Researcher: What is the starting design, and how does it sit on its target, a 4-oxalocrotonate tautomerase-like domain-containing protein from Pseudomonadota?

Target: MPIIVCNTRAGLDVDIKRKIAKAITIAVNETIKSPLEIISVVFNDLASESSYVGGEPGADTLIMCNIRAGRSDDAKLTLVKKVSAIFSDYAGISEDRIETGLLEFNPKFIIRGGRQLPDPPYA

Starting nanobody: AVQLQASGGGFVQPGGSLRLSCAASGFTFSLYTMGWFRQAPGKEREFVSAIDGILGDTYYADSVKGRFTISRDNSKNTVYLQMNSLRAEDTATYYCAASWRLHFTAGAYVYWGQGTQVTVSS

Modelled complex:
């Protein structure tokens, strides 16, 4: 953790996903100071029947930033804003079609390599 | 307060070289795309080059491609423009600018330096 999950119907090719993943990884490291090697970016390519808005088929991109609790509100807001901008710029889709949110986890309930994570670096 | 301080301009003969620098403060430099624009008297400001802060990808106007090289040093909050094989038509005031987005139009840039003069003359 952090774990950034990108749910999208944008139909991104592998080269674009690789650029987005690298850019998001760097942006997460710079905004909330997580070590690069523990930052995950995941793409879920959604079929047309797998996404709905207002009860109707919809095409929004939904990004979840899963992080450890303990960062400032300013760092968290900067993160979600930058992740949204990165996805928009490299995928070539309007931010009007992107929703980016943030979820915080208690560090003591996160296991990596069979061990609890420490408290995160302050940011 | 955001500041962009461009320097390194001067007089040079055709075929010569100059290196411009732009020191930045007051914002998170590594998150911003940095750009160089230029404006000759009586002309509109035009895009010269940009460098993305996150991935470091570089972009050039066709008129300068192969002659100019943009670079950045995030540890010094500084962007550079190495200008080689200078021509009379490169004479302009050069401005550094910063954008939250990866973009090539002046309207997308929110922070601007005061500029530095480059004059290429025999």
């Amino acid at each position: 953790m952090p774990i950034i999950v990108c749910n999208t119907r944008a139909g991104l090719d592998v080269d674009i996903k690789r650029k987005i993943a690298k850019a998001i990884t760097i942006a997460v490291n710079e905004t909330i100071k997580s070590p690069l090697e523990i930052i995950s970016v995941v793409f879920n390519d959604l079929a047309s029947e797998s996404s709905y808005v207002g009860g109707e088929p919809g095409a929004d991109t939904l990004i979840m930033c899963n992080i450890r609790a303990g960062r400032s509100d300013d760092a968290k807001l900067t993160l979600v804003k930058k992740v949204s901008a990165i996805f928009s710029d490299y995928a070539g889709i309007s931010e009007d079609r992107i929703e980016t949110g943030l979820l915080e986890f208690n560090p003591k309930f996160i296991i990596r390599g069979g061990r609890q994570l420490p408290d995160p670096p302050y940011a | 307060a955001v500041q962009l301080q461009a320097s390194g301009g001067g007089f040079v003969q055709p075929g010569g070289s100059l290196r411009l620098s732009c020191a930045a403060s007051g914002f998170t430099f590594s998150l911003y795309t940095m750009g160089w624009f230029r404006q000759a008297p009586g002309k509109e400001r035009e895009f010269v080059s940009a460098i993305d802060g996150i991935l470091g990808d570089t972009y050039y106007a066709d008129s300068v491609k192969g002659r100019f090289t943009i670079s950045r040093d995030n540890s010094k909050n500084t962007v550079y423009l190495q200008m080689n094989s200078l021509r009379a038509e490169d004479t302009a005031t050069y401005y550094c600018a910063a954008s939250w987005r990866l973009h090539f139009t002046a309207g997308a840039y929110v922070y601007w330096g005061q500029g530095t003069q480059v004059t290429v003359s025999s």

Modeller: The structures and the effects on binding are all computed, not measured. Numbering runs sequentially along each chain, without an antibody scheme.

The nanobody sits on a helical surface. In CDR1, S30 hydrogen-bonds to target E30, and the L31 backbone to target K82. In CDR2, I54 and L55 cover a patch around target A23, D52 hydrogen-bonds to target Y90, and D57 pairs with target K19. In CDR3, W100 lies against target K81 and K82, R101 forms salt bridges with target D89 and E95, and L102 rests on that same D89.

Researcher: What does T28K do in CDR1?

Modeller: Computed binding goes down, so the starting design stays. T28 has no stable target contact, and the lysine candidate has no reliable pose, so contacts do not explain the drop.

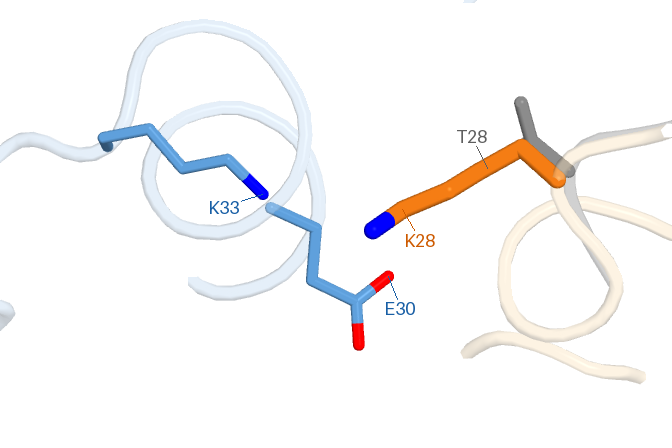
T28K near target E30 and K33, with the old side chain gray, the new one orange and target residues blue. Only one of the repeated predictions is pictured each time, with dashes for its possible hydrogen bonds; the description keeps to bonds found in a majority of the models.

Researcher: And T28K together with D52G and L102I?

Modeller: That is predicted to be advantageous and becomes the best design so far. K28 grazes target T78. G52 gives up the hydrogen bond to target Y90, which binder D57 takes over while losing its salt bridge. I102 keeps the backbone hydrogen bond to target D89 and adds packing on Y90. The rearrangement around that tyrosine may help, but no mutation can be credited alone.

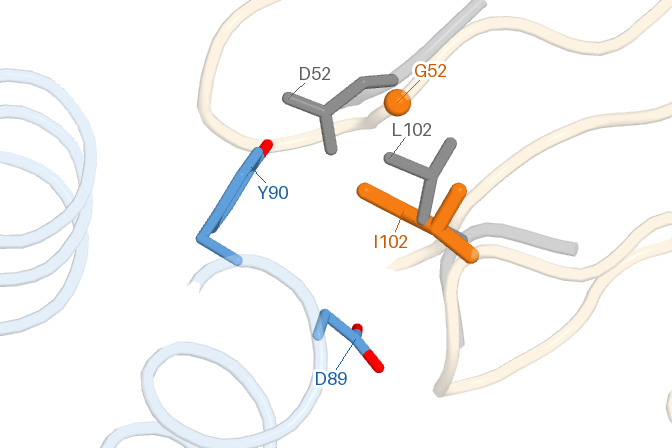
L102I and D52G beside target D89 and Y90.

Researcher: What about I102D on that design?

Modeller: Computed binding falls sharply, and I102 stays. There is no dependable pose, but aspartate probably sacrifices nonpolar packing on target Y90 while bringing a negative charge close to target D89.

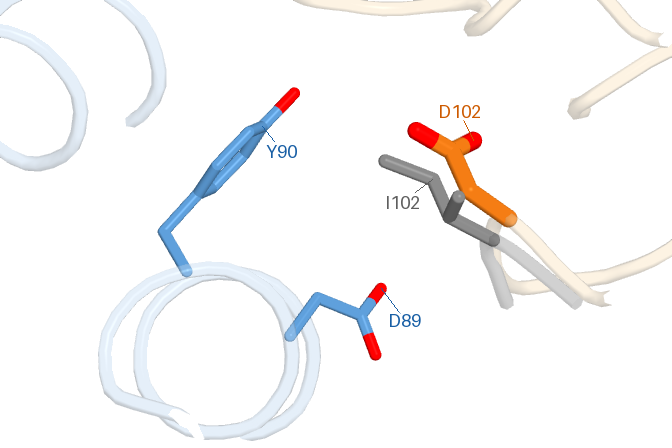
I102D overlaid on the earlier pose, with target D89 and Y90.

Researcher: How do S30G, W100V and I102L fare?

Modeller: They are predicted to be damaging and are dropped. G30 loses the hydrogen bond to target E30, and V100 loses tryptophan's hold on target K81 and K82. Binder L31 and I54 also lose contacts with that K82. L102 keeps isoleucine's contacts, which suggests the cost lies with the other mutations.

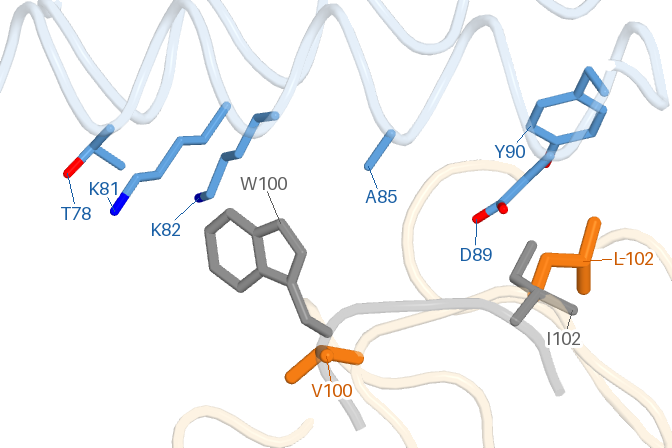
I102L and W100V with target K81, K82, D89 and Y90.

Researcher: What happens with L31H in CDR1?

Modeller: Computed binding goes down steeply, so leucine remains. Its backbone hydrogen-bonds to target K82. The candidate cannot be placed reliably, but a more polar, rigid ring may fit poorly and disturb that backbone.

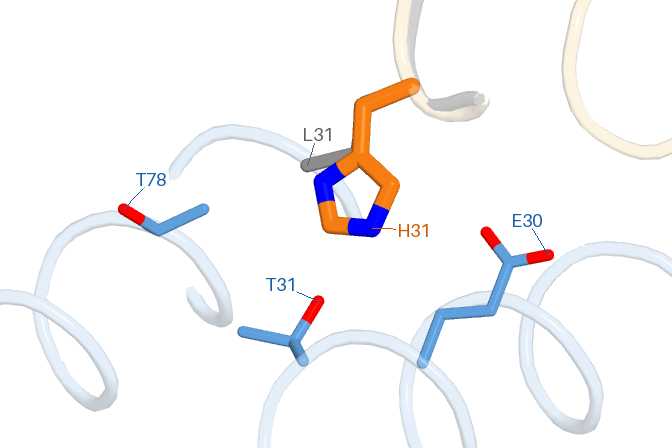
L31H overlaid on the earlier pose, with target E30, T31 and T78.

Researcher: And S30K, I54W and R101Y?

Modeller: This candidate is predicted to be very damaging and is set aside, its pose uncertain. Tyrosine cannot reproduce arginine's salt bridges to target D89 and E95, tryptophan may crowd the patch at target A23 and I26, and serine's bond to target E30 is at risk. Any of these could contribute.

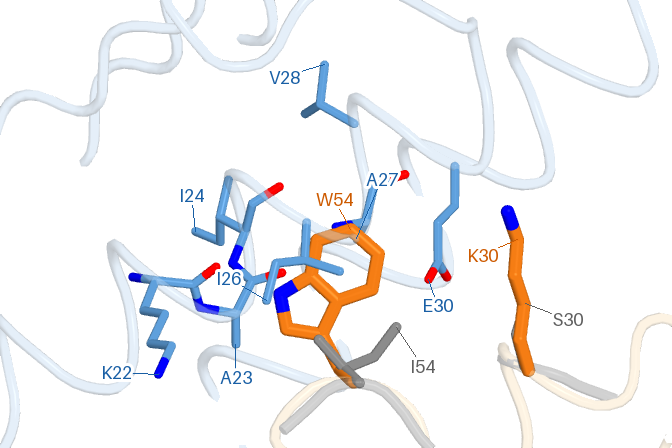
I54W and S30K overlaid on the earlier pose, with target A23, I26, A27 and E30.

Researcher: What about I54V, W100L and I102N?

Modeller: Computed binding goes up, making this the best design so far. V54 still touches target A23 and I26 but leaves A27 and K82. L100 holds target K82 but leaves K81. N102 keeps the contacts with target D89 and trades packing on Y90 for a hydrogen bond. That bond may compensate for the reduced packing, though the contacts do not clearly explain the gain.

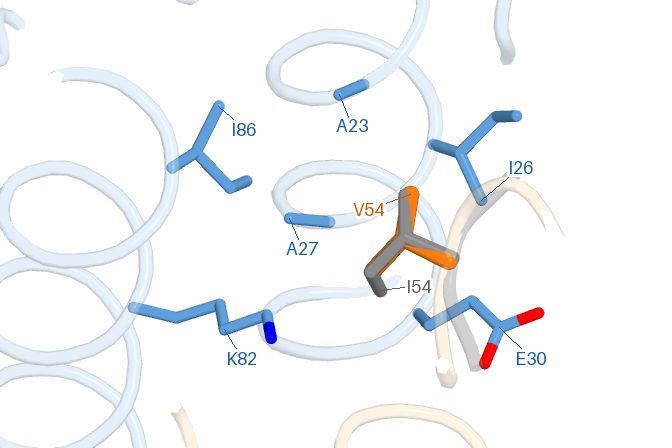
I54V with target A23, I26, A27 and K82.

Researcher: From there, what do S30H, R101N and N102H do?

Modeller: They are predicted to be severely damaging and are not kept. No trustworthy pose emerges. Short, neutral asparagine cannot replace R101's salt bridges, a plausible cause, but the histidines could also disrupt hydrogen bonds to target E30 and Y90.

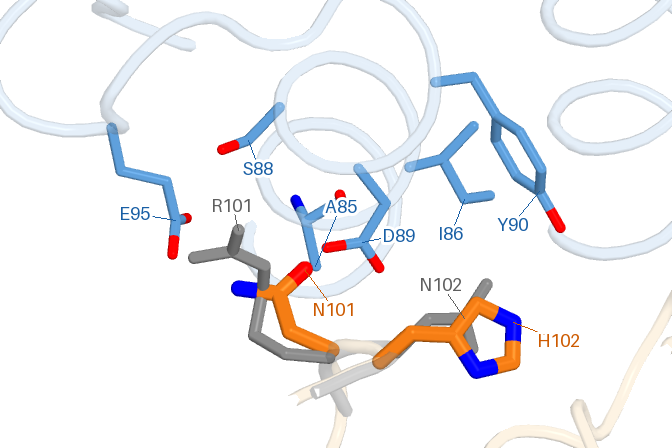
R101N and N102H overlaid on the earlier pose, with target S88, D89, Y90 and E95.

Researcher: And K28A, R101M and N102K?

Modeller: Computed binding drops a long way, and the candidate is discarded without a clear pose. K28 has no stable contact to lose here. Methionine offers length without arginine's charge, and lysine next door apparently cannot make up for it at target D89 and E95.

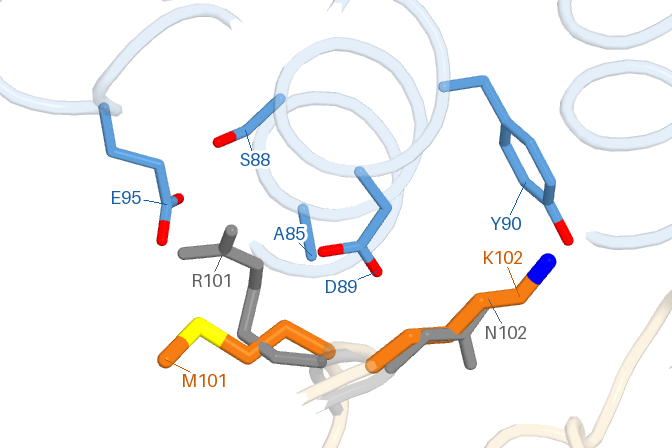
R101M and N102K overlaid on the earlier pose, with target D89, Y90 and E95.

Researcher: How about S30H, D57V and L100W?

Modeller: The combination is predicted to be highly damaging, so none carries forward. Valine cannot make D57's side-chain hydrogen bond to target Y90, and the other mutations alter residues touching target E30 and K82. With the pose unresolved, the cause stays open.

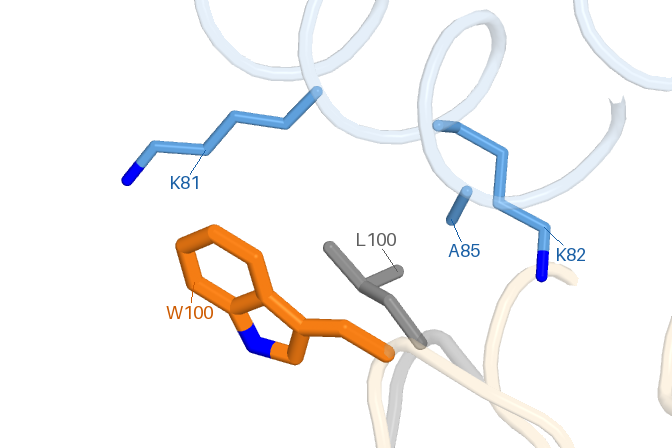
L100W overlaid on the earlier pose, with target K81, K82 and A85.

Researcher: What does L100W do alone?

Modeller: Computed binding goes down sharply, with no reliable pose, and L100 stays against target K82. Tryptophan fits here in earlier designs, so size alone is a poor explanation. It may be less compatible with the binder's V54 or N102.

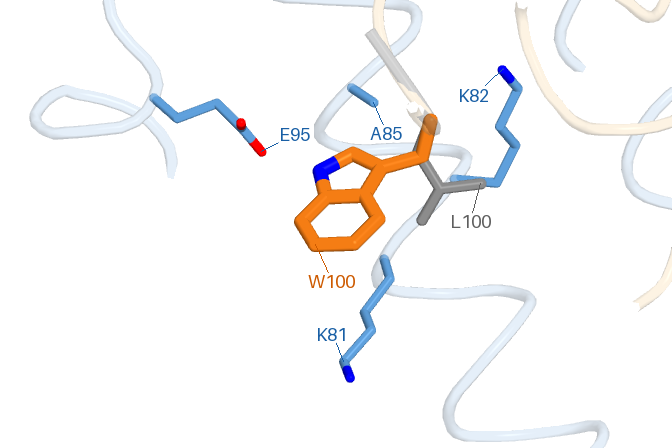
L100W overlaid on the earlier pose, with target K81, K82, A85 and E95.

Researcher: And S30Y, V54E and L100M?

Modeller: They are predicted to be damaging and are left behind. Y30 packs against target E30 and bonds to its backbone, M100 keeps leucine's contacts, and E54 gains packing and a salt bridge to target K82. The added contacts do not account for a loss, though burying a carboxylate beside target I26 and I86 may cost more than the bridge repays.

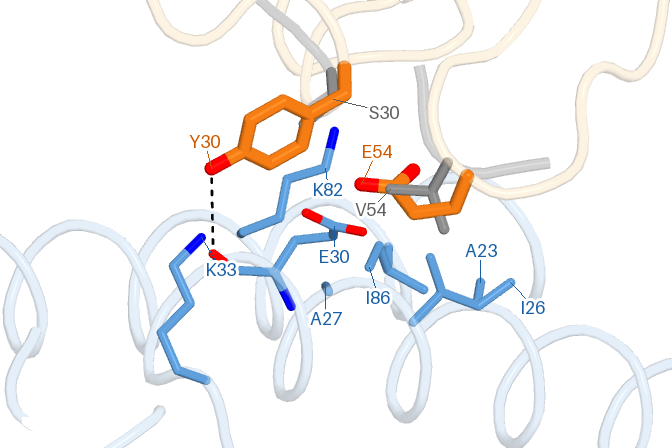
V54E and S30Y with target A23, I26, E30, K82 and I86.

Researcher: What about K28G with L55I?

Modeller: Computed binding falls steeply, and neither is kept. L55 lies against target K22, A23 and Y90. Isoleucine branches closer to the backbone and may fit badly there, while glycine may loosen CDR1. The pose is too uncertain to tell.

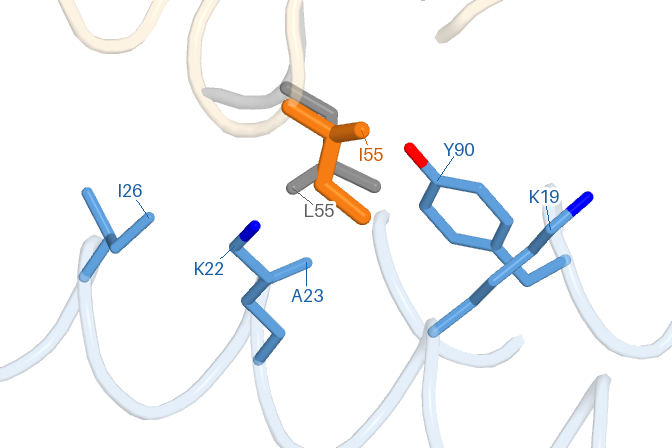
L55I overlaid on the earlier pose, with target K19, K22, A23 and Y90.

Researcher: How do N102I and V110D fare in CDR3?

Modeller: The pair is predicted to be advantageous, giving the best design so far. I102 exchanges the hydrogen bond to target Y90 for packing, which suits an aromatic neighbour. Binder V54 and L55 gain contacts with target A27 and K19, respectively. Position 110 makes no stable contact either way, although an indirect contribution is possible.

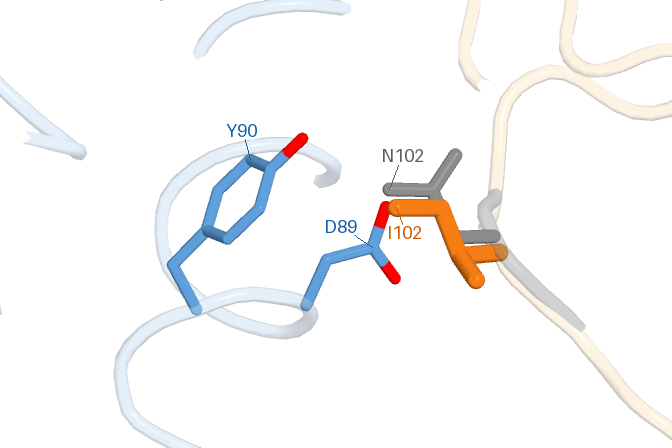
N102I beside target D89 and Y90.

Researcher: And L100W on this background?

Modeller: Computed binding goes up, and the mutation is kept. Both side chains lie against target K81 and K82 here, with a backbone hydrogen bond to the latter. Binder R101 gains packing on target E95, while V54 loses target A27. The broad ring may cover the lysines' nonpolar stems better. Since the same mutation is predicted to be very damaging with binder N102 and V110, its effect appears to depend on the rest of CDR3.

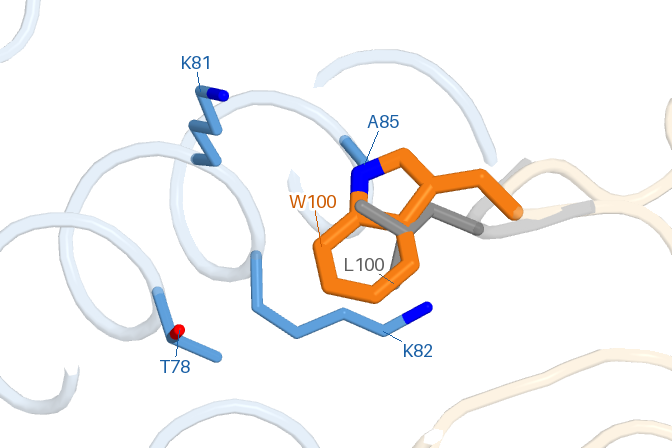
L100W with target T78, K81, K82 and A85.

Researcher: Which design is best overall?

Modeller: That last candidate, carrying T28K, D52G, I54V, L102I and V110D. Its computed binding is far better than the start's, and its modelled interface is confident. K28 now forms a salt bridge with target D74 and a hydrogen bond with target T78.

Final nanobody: AVQLQASGGGFVQPGGSLRLSCAASGFKFSLYTMGWFRQAPGKEREFVSAIGGVLGDTYYADSVKGRFTISRDNSKNTVYLQMNSLRAEDTATYYCAASWRIHFTAGAYDYWGQGTQVTVSS

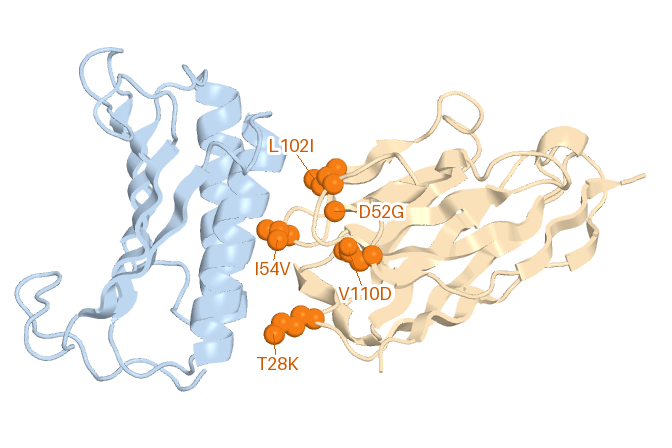
The final complex, with the target pale blue, the binder pale orange and side chains that differ from the start as orange spheres.

Researcher: What does this target want from a binder?

Modeller: The predictions favor arginine at binder position 101 for target D89 and E95, flanked by tryptophan at 100 against the lysines and isoleucine at 102 against target Y90. In CDR2 they favor a compact nonpolar residue at 54, leucine at 55 and a hydrogen-bonding aspartate at 57. In CDR1 they favor serine at 30 for target E30 and leucine at 31 for target K82. Support for positions 30, 54, 55, 57 and 101 comes only from combined mutations.

They disfavor aspartate at 102, histidine at 31, and combinations that remove R101 or put bulk or charge at 54. Tryptophan at 100 and lysine at 28 are best judged together with the binder's other residues.